# Designing a nanobody against IF-1

The target is translation initiation factor IF-1 from Verrucomicrobiota, a small protein that helps bacterial ribosomes begin translation. The site spans its N-terminal segment, a neighboring strand and two loops.

Target sequence: MRGVTENFALDARLTAVLNNTAFRAELANGHAFTAFAGRDDEPRAAGLVPGARVRVEMSPYDMSRGRILFEEKAKT

Starting nanobody: DVQLVESGGGLVQPGGSLRLSCAYSGSIYSIVIVDWYRQAPGKERELVAGIPLRSRDPADSTNYADSVKGRFTISRDSAKNTVYLQMNSLKPEDTAVYYCNALAPVGGEGYFYWGQGTQVTVSS

Numbering is sequential along each chain and follows no antibody scheme. All structures and binding effects here are computed, and none has been tested experimentally.

## CDR3, the third binding loop

Round 1 makes V106R in the binder, where the valine has no stable contact with the target. Predicted affinity is higher, and the substitution is kept. The arginine makes no lasting contact either, but binder R54 gains a hydrogen bond to target Y61, and binder D60 engages target M63. Any benefit is probably indirect.

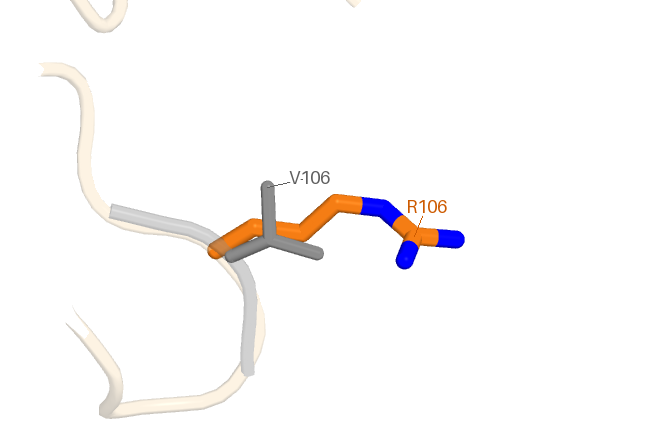
V106R, with no target residue near enough to draw; close-ups show old side chains in gray, new ones in orange and target residues in blue. The close-ups each come from a single predicted structure, whose polar contacts are dashed; the text follows the consensus of the predictions, so the two can differ.

Round 2 tries N101L, replacing an asparagine that hydrogen-bonds to target N29. Predicted binding is reduced, so the asparagine stays. Leucine rests against that residue but cannot hydrogen-bond through its side chain, likely leaving the target's amide short of a partner.

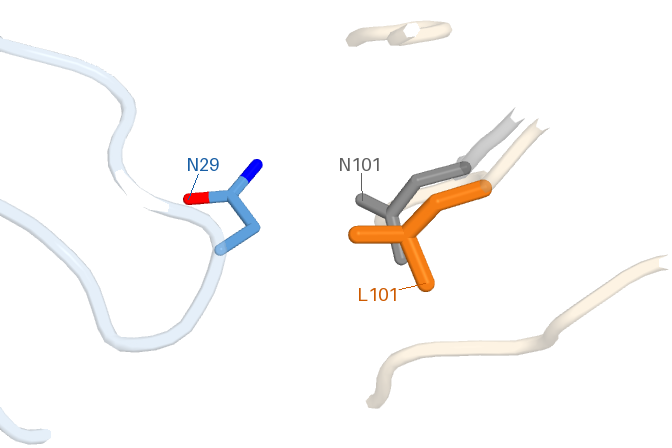
N101L beside target N29.

## CDR1, CDR2 and the target's loops

Round 3 combines I33M+P52N. The isoleucine lies against target M63, while the proline has no persistent contact. Predicted binding is improved, and both are carried forward. Methionine reaches target H31 as well as M63, and asparagine hydrogen-bonds to the backbone of target P60. Binder D60 loses its M63 contacts but also escapes the like charge of target D62. Either substitution could be responsible.

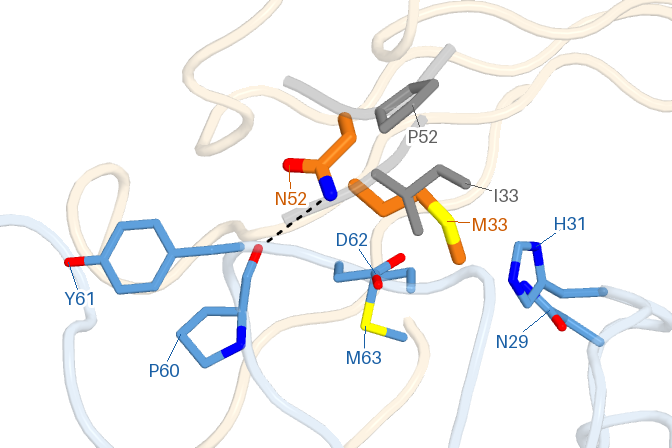
I33M+P52N with target N29, H31, P60, Y61, D62 and M63.

Round 4 tests Y29N+L103A. The tyrosine touches target R2 and shares a backbone hydrogen bond with V4; the leucine contacts target F8, L10 and M63. Predicted binding is essentially unchanged, and neither is adopted. The backbone bond survives, while alanine retains only M63. The contacts do not explain why shedding this packing costs so little.

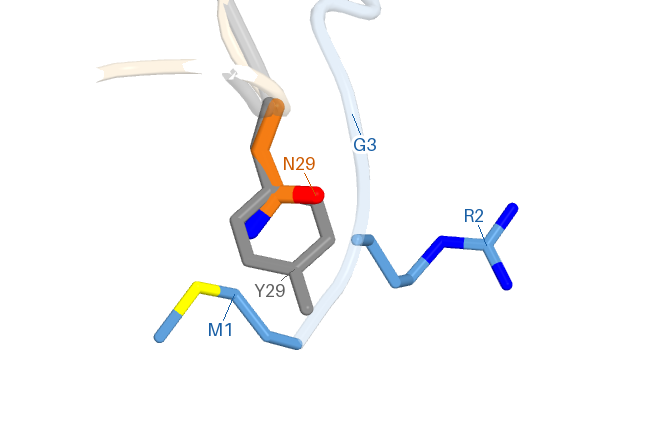
Y29N near target M1, R2 and G3.

Round 5 makes M33T, shortening the side chain that meets target H31 and M63. Predicted affinity holds roughly level, and methionine remains. Threonine only grazes M63, suggesting that methionine's reach is dispensable and that P52N may have mattered more in round 3.

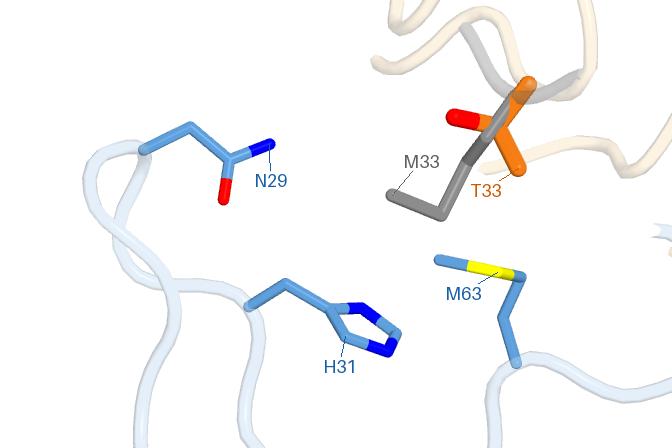
M33T with target N29, H31 and M63.

In round 6, D35E lengthens an acid that hydrogen-bonds to target N29. Predicted affinity is higher, making this the running best. Glutamate keeps that bond and both packs against and hydrogen-bonds to target H31. Its extra methylene apparently lets it bridge the two residues, outweighing a lost backbone bond between binder Y29 and target V4.

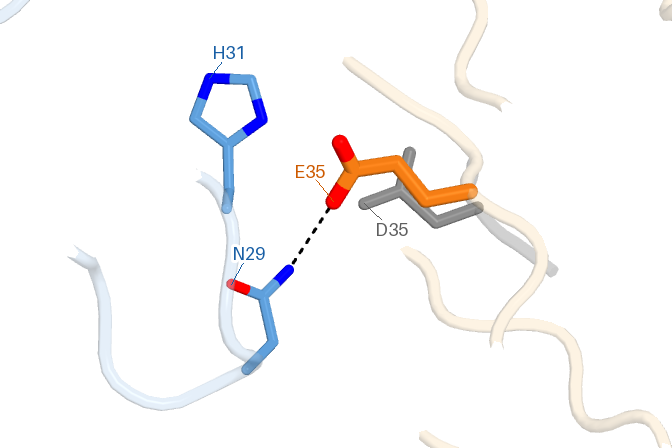
D35E beside target N29 and H31.

## Around the target's F8–L10 strand

Round 7 pairs S55K+F112L. The serine brushes target Y61, and the phenylalanine covers target L10, L27, A28 and N29. With predicted binding about the same, the pair is set aside. Lysine lies along Y61 and bonds to its backbone, while leucine loses L10 and L27. Binder Y37 and R45 add hydrogen bonds around target N29, so gains may offset losses.

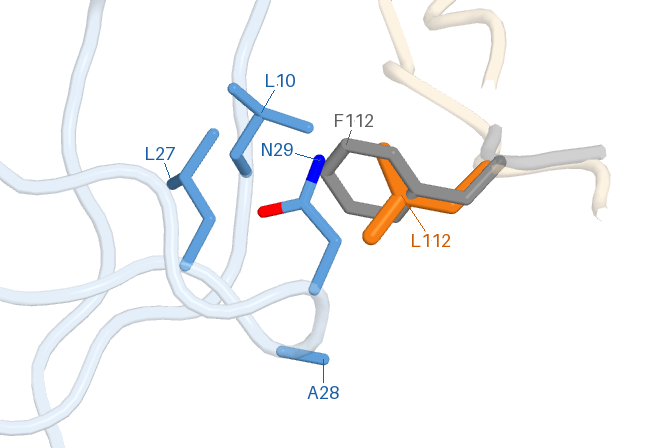
F112L with target L10, L27, A28 and N29.

Round 8 introduces G108R+G110D at two glycines whose backbones hydrogen-bond to the backbone of target A9. Predicted affinity is lower, and both are dropped. Both A9 bonds disappear, the new arginine sits near the like charge of target R55, and binder E109 loses its salt bridge to R55. Repulsion or lost glycine flexibility may displace the loop, though neither substitution is tested alone.

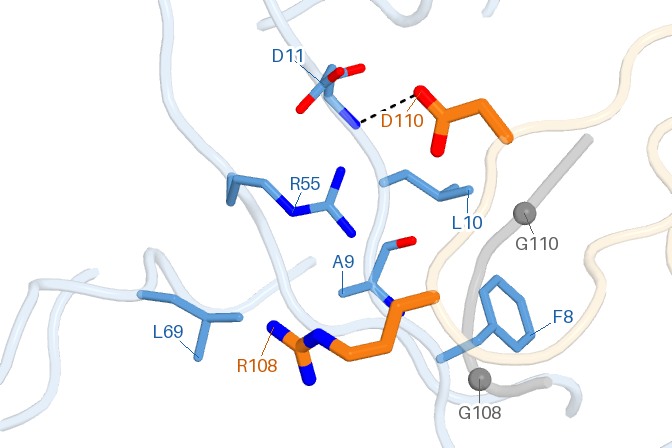
G108R+G110D near target F8, A9, L10, D11 and R55.

Round 9 tries Y29S+F112L. The tyrosine now touches and hydrogen-bonds to target R2, while the phenylalanine spans target L10 and L27 through N29. Predicted binding shows no real change, so the running best stands. Serine merely skims the target, and leucine repeats its round 7 trade of packing for neighboring hydrogen bonds. Neither aromatic ring appears essential.

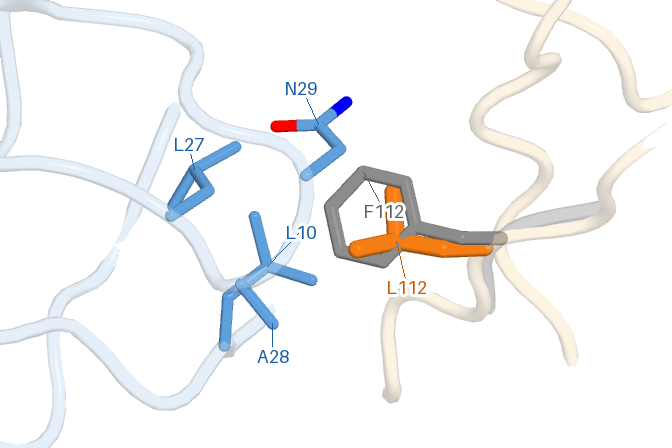
F112L beside target L10, L27, A28 and N29.

Round 10 makes V32T+L103P. The valine contacts target V4, F8, P60 and M63, and the leucine shares F8 and M63 while also touching L10. Predicted binding is sharply reduced, and the pair is discarded. The complex cannot be modeled reliably, so new contacts are unknown. Threonine may bring a hydroxyl into a nonpolar patch, or proline may distort CDR3. Alanine's tolerance at 103 in round 4 argues against lost leucine packing as the whole cause.

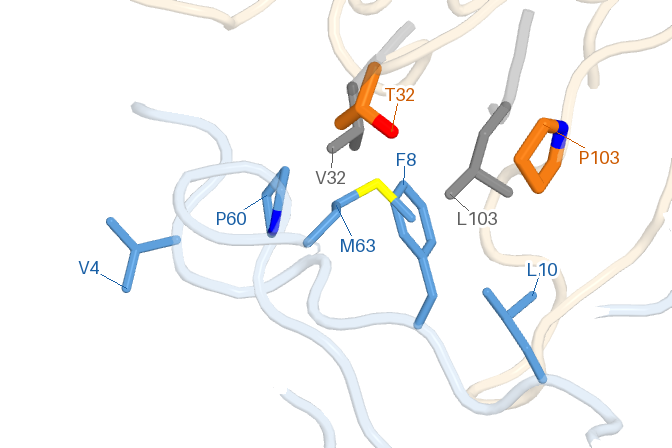
V32T+L103P with target V4, F8, L10, P60 and M63.

Round 11 combines N101V+G108R. The asparagine touches and hydrogen-bonds to target N29, and the glycine bonds to target A9's backbone. Predicted affinity is lower, so neither is kept. Arginine preserves the A9 bond this time, but valine scarcely reaches N29. Losing that polar partner fits round 2, although the arginine may contribute.

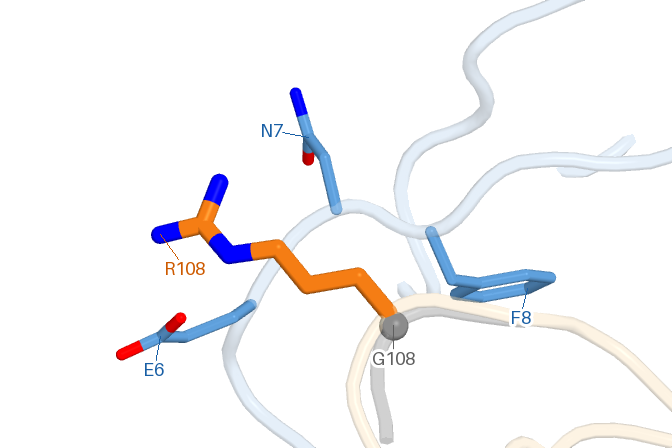
G108R near target E6, N7 and F8.

Round 12 puts G108Y alone at the same glycine, whose contact is the backbone bond to target A9. Predicted binding is effectively unchanged, and glycine stays. Tyrosine retains the bond, lies against target N7, F8, A9 and E57, and hydrogen-bonds to E57. There seems to be room for bulk, but the added contacts bring no evident gain.

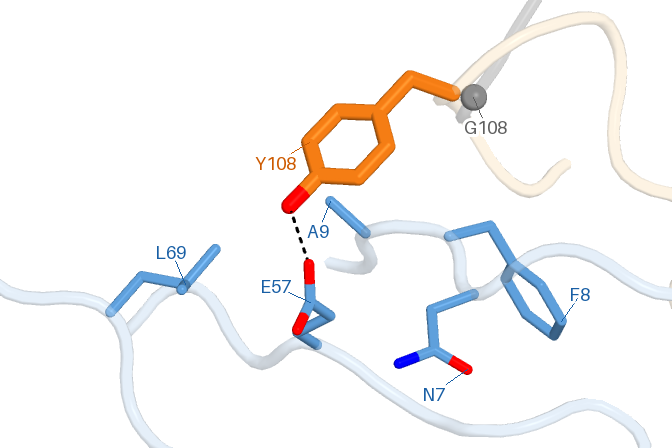
G108Y with target N7, F8, A9, E57 and L69.

## Along the target's N-terminal segment

Round 13 tests Y29K, removing the tyrosine's packing and hydrogen bond with target R2. Predicted affinity hardly moves, and the substitution is not retained. Lysine settles against target M1 instead. This end of the target may be too mobile to reward a particular side chain.

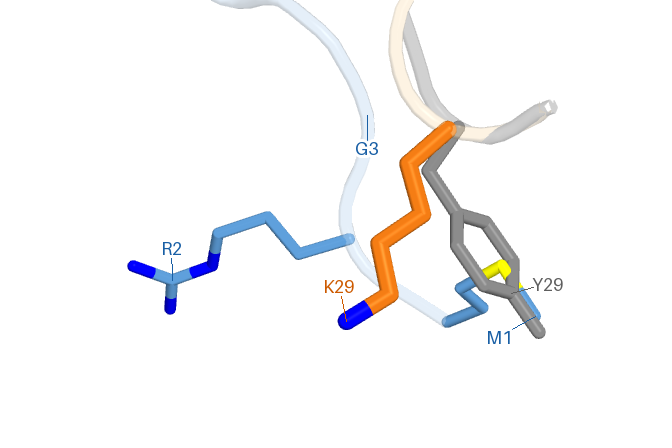
Y29K near target M1, R2 and G3.

Round 14 pairs Y29F+R56S, replacing the tyrosine on target R2 and an arginine resting on target Y61. Again predicted binding is about unchanged, leaving the running best in place. Phenylalanine shifts to target M1, and serine holds no contact. Both original interactions look peripheral.

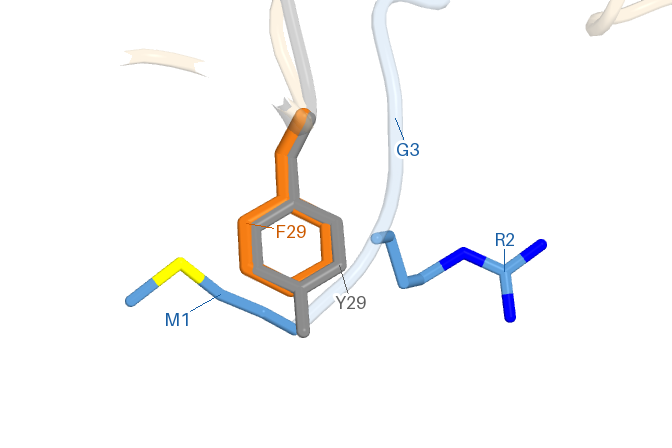
Y29F beside target M1, R2 and G3.

Round 15 makes P105V, where the proline sits against target V4 and F8. Predicted affinity is much the same, and proline stays. Valine maintains both contacts, suggesting that compact nonpolar shape matters more than the ring.

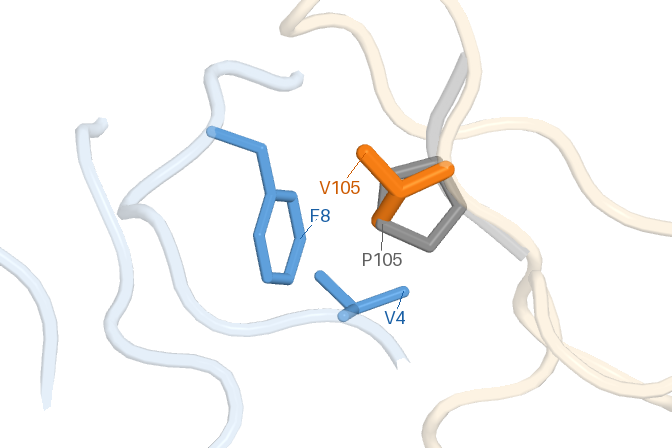
P105V with target V4 and F8.

Round 16 tries P105L at that same contact with target V4 and F8. Predicted binding is reduced, and the substitution is dropped. Leucine keeps only F8, while binder V32 loses target V4 and binder R54 loses target G3 and V4. The longer side chain probably pushes the N-terminal segment away.

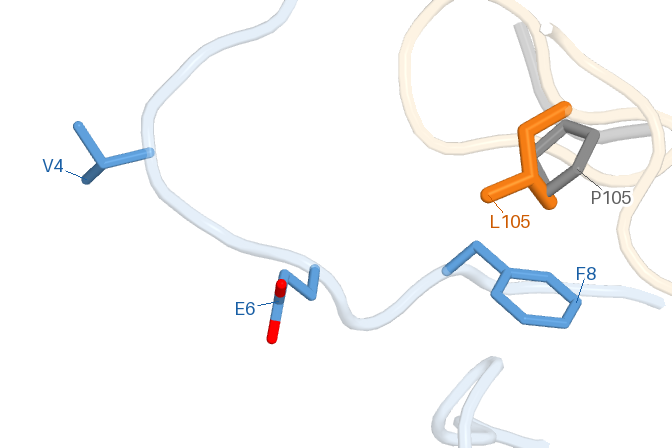
P105L with target V4, E6 and F8.

## The whole interface

The best design carries V106R+I33M+P52N+D35E. Its modeled interface is confident, and its predicted affinity is much higher than that of the start.

Final nanobody: DVQLVESGGGLVQPGGSLRLSCAYSGSIYSIVMVEWYRQAPGKERELVAGINLRSRDPADSTNYADSVKGRFTISRDSAKNTVYLQMNSLKPEDTAVYYCNALAPRGGEGYFYWGQGTQVTVSS

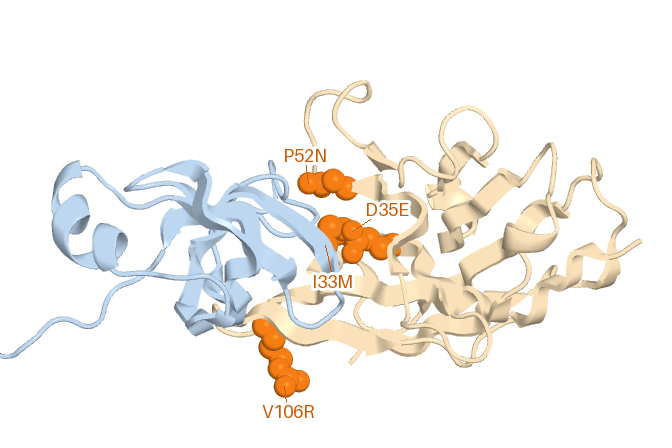
The final complex, with the target pale blue, the binder pale orange and side chains that differ from the start as orange spheres.

The predictions favor polar partners for target N29 and H31: glutamate at binder position 35 and asparagine at 101, alongside framework Y37. Against the nonpolar patch of target V4, F8, L10 and M63, they favor hydrophobic side chains at binder 32 and 103 and a compact one at 105. The best design also keeps binder G108 and G110 bonded to target A9, binder E109 paired with target R55, and binder N52 and R54 on the target's P60–Y61 loop. Binder R106 appears to help indirectly, while binder positions 29, 33, 55, 56 and 112 tolerate the alternatives tried.

The predictions disfavor nonpolar replacements at binder 101, leucine at 105, the pair G108R+G110D and, most strongly, V32T+L103P.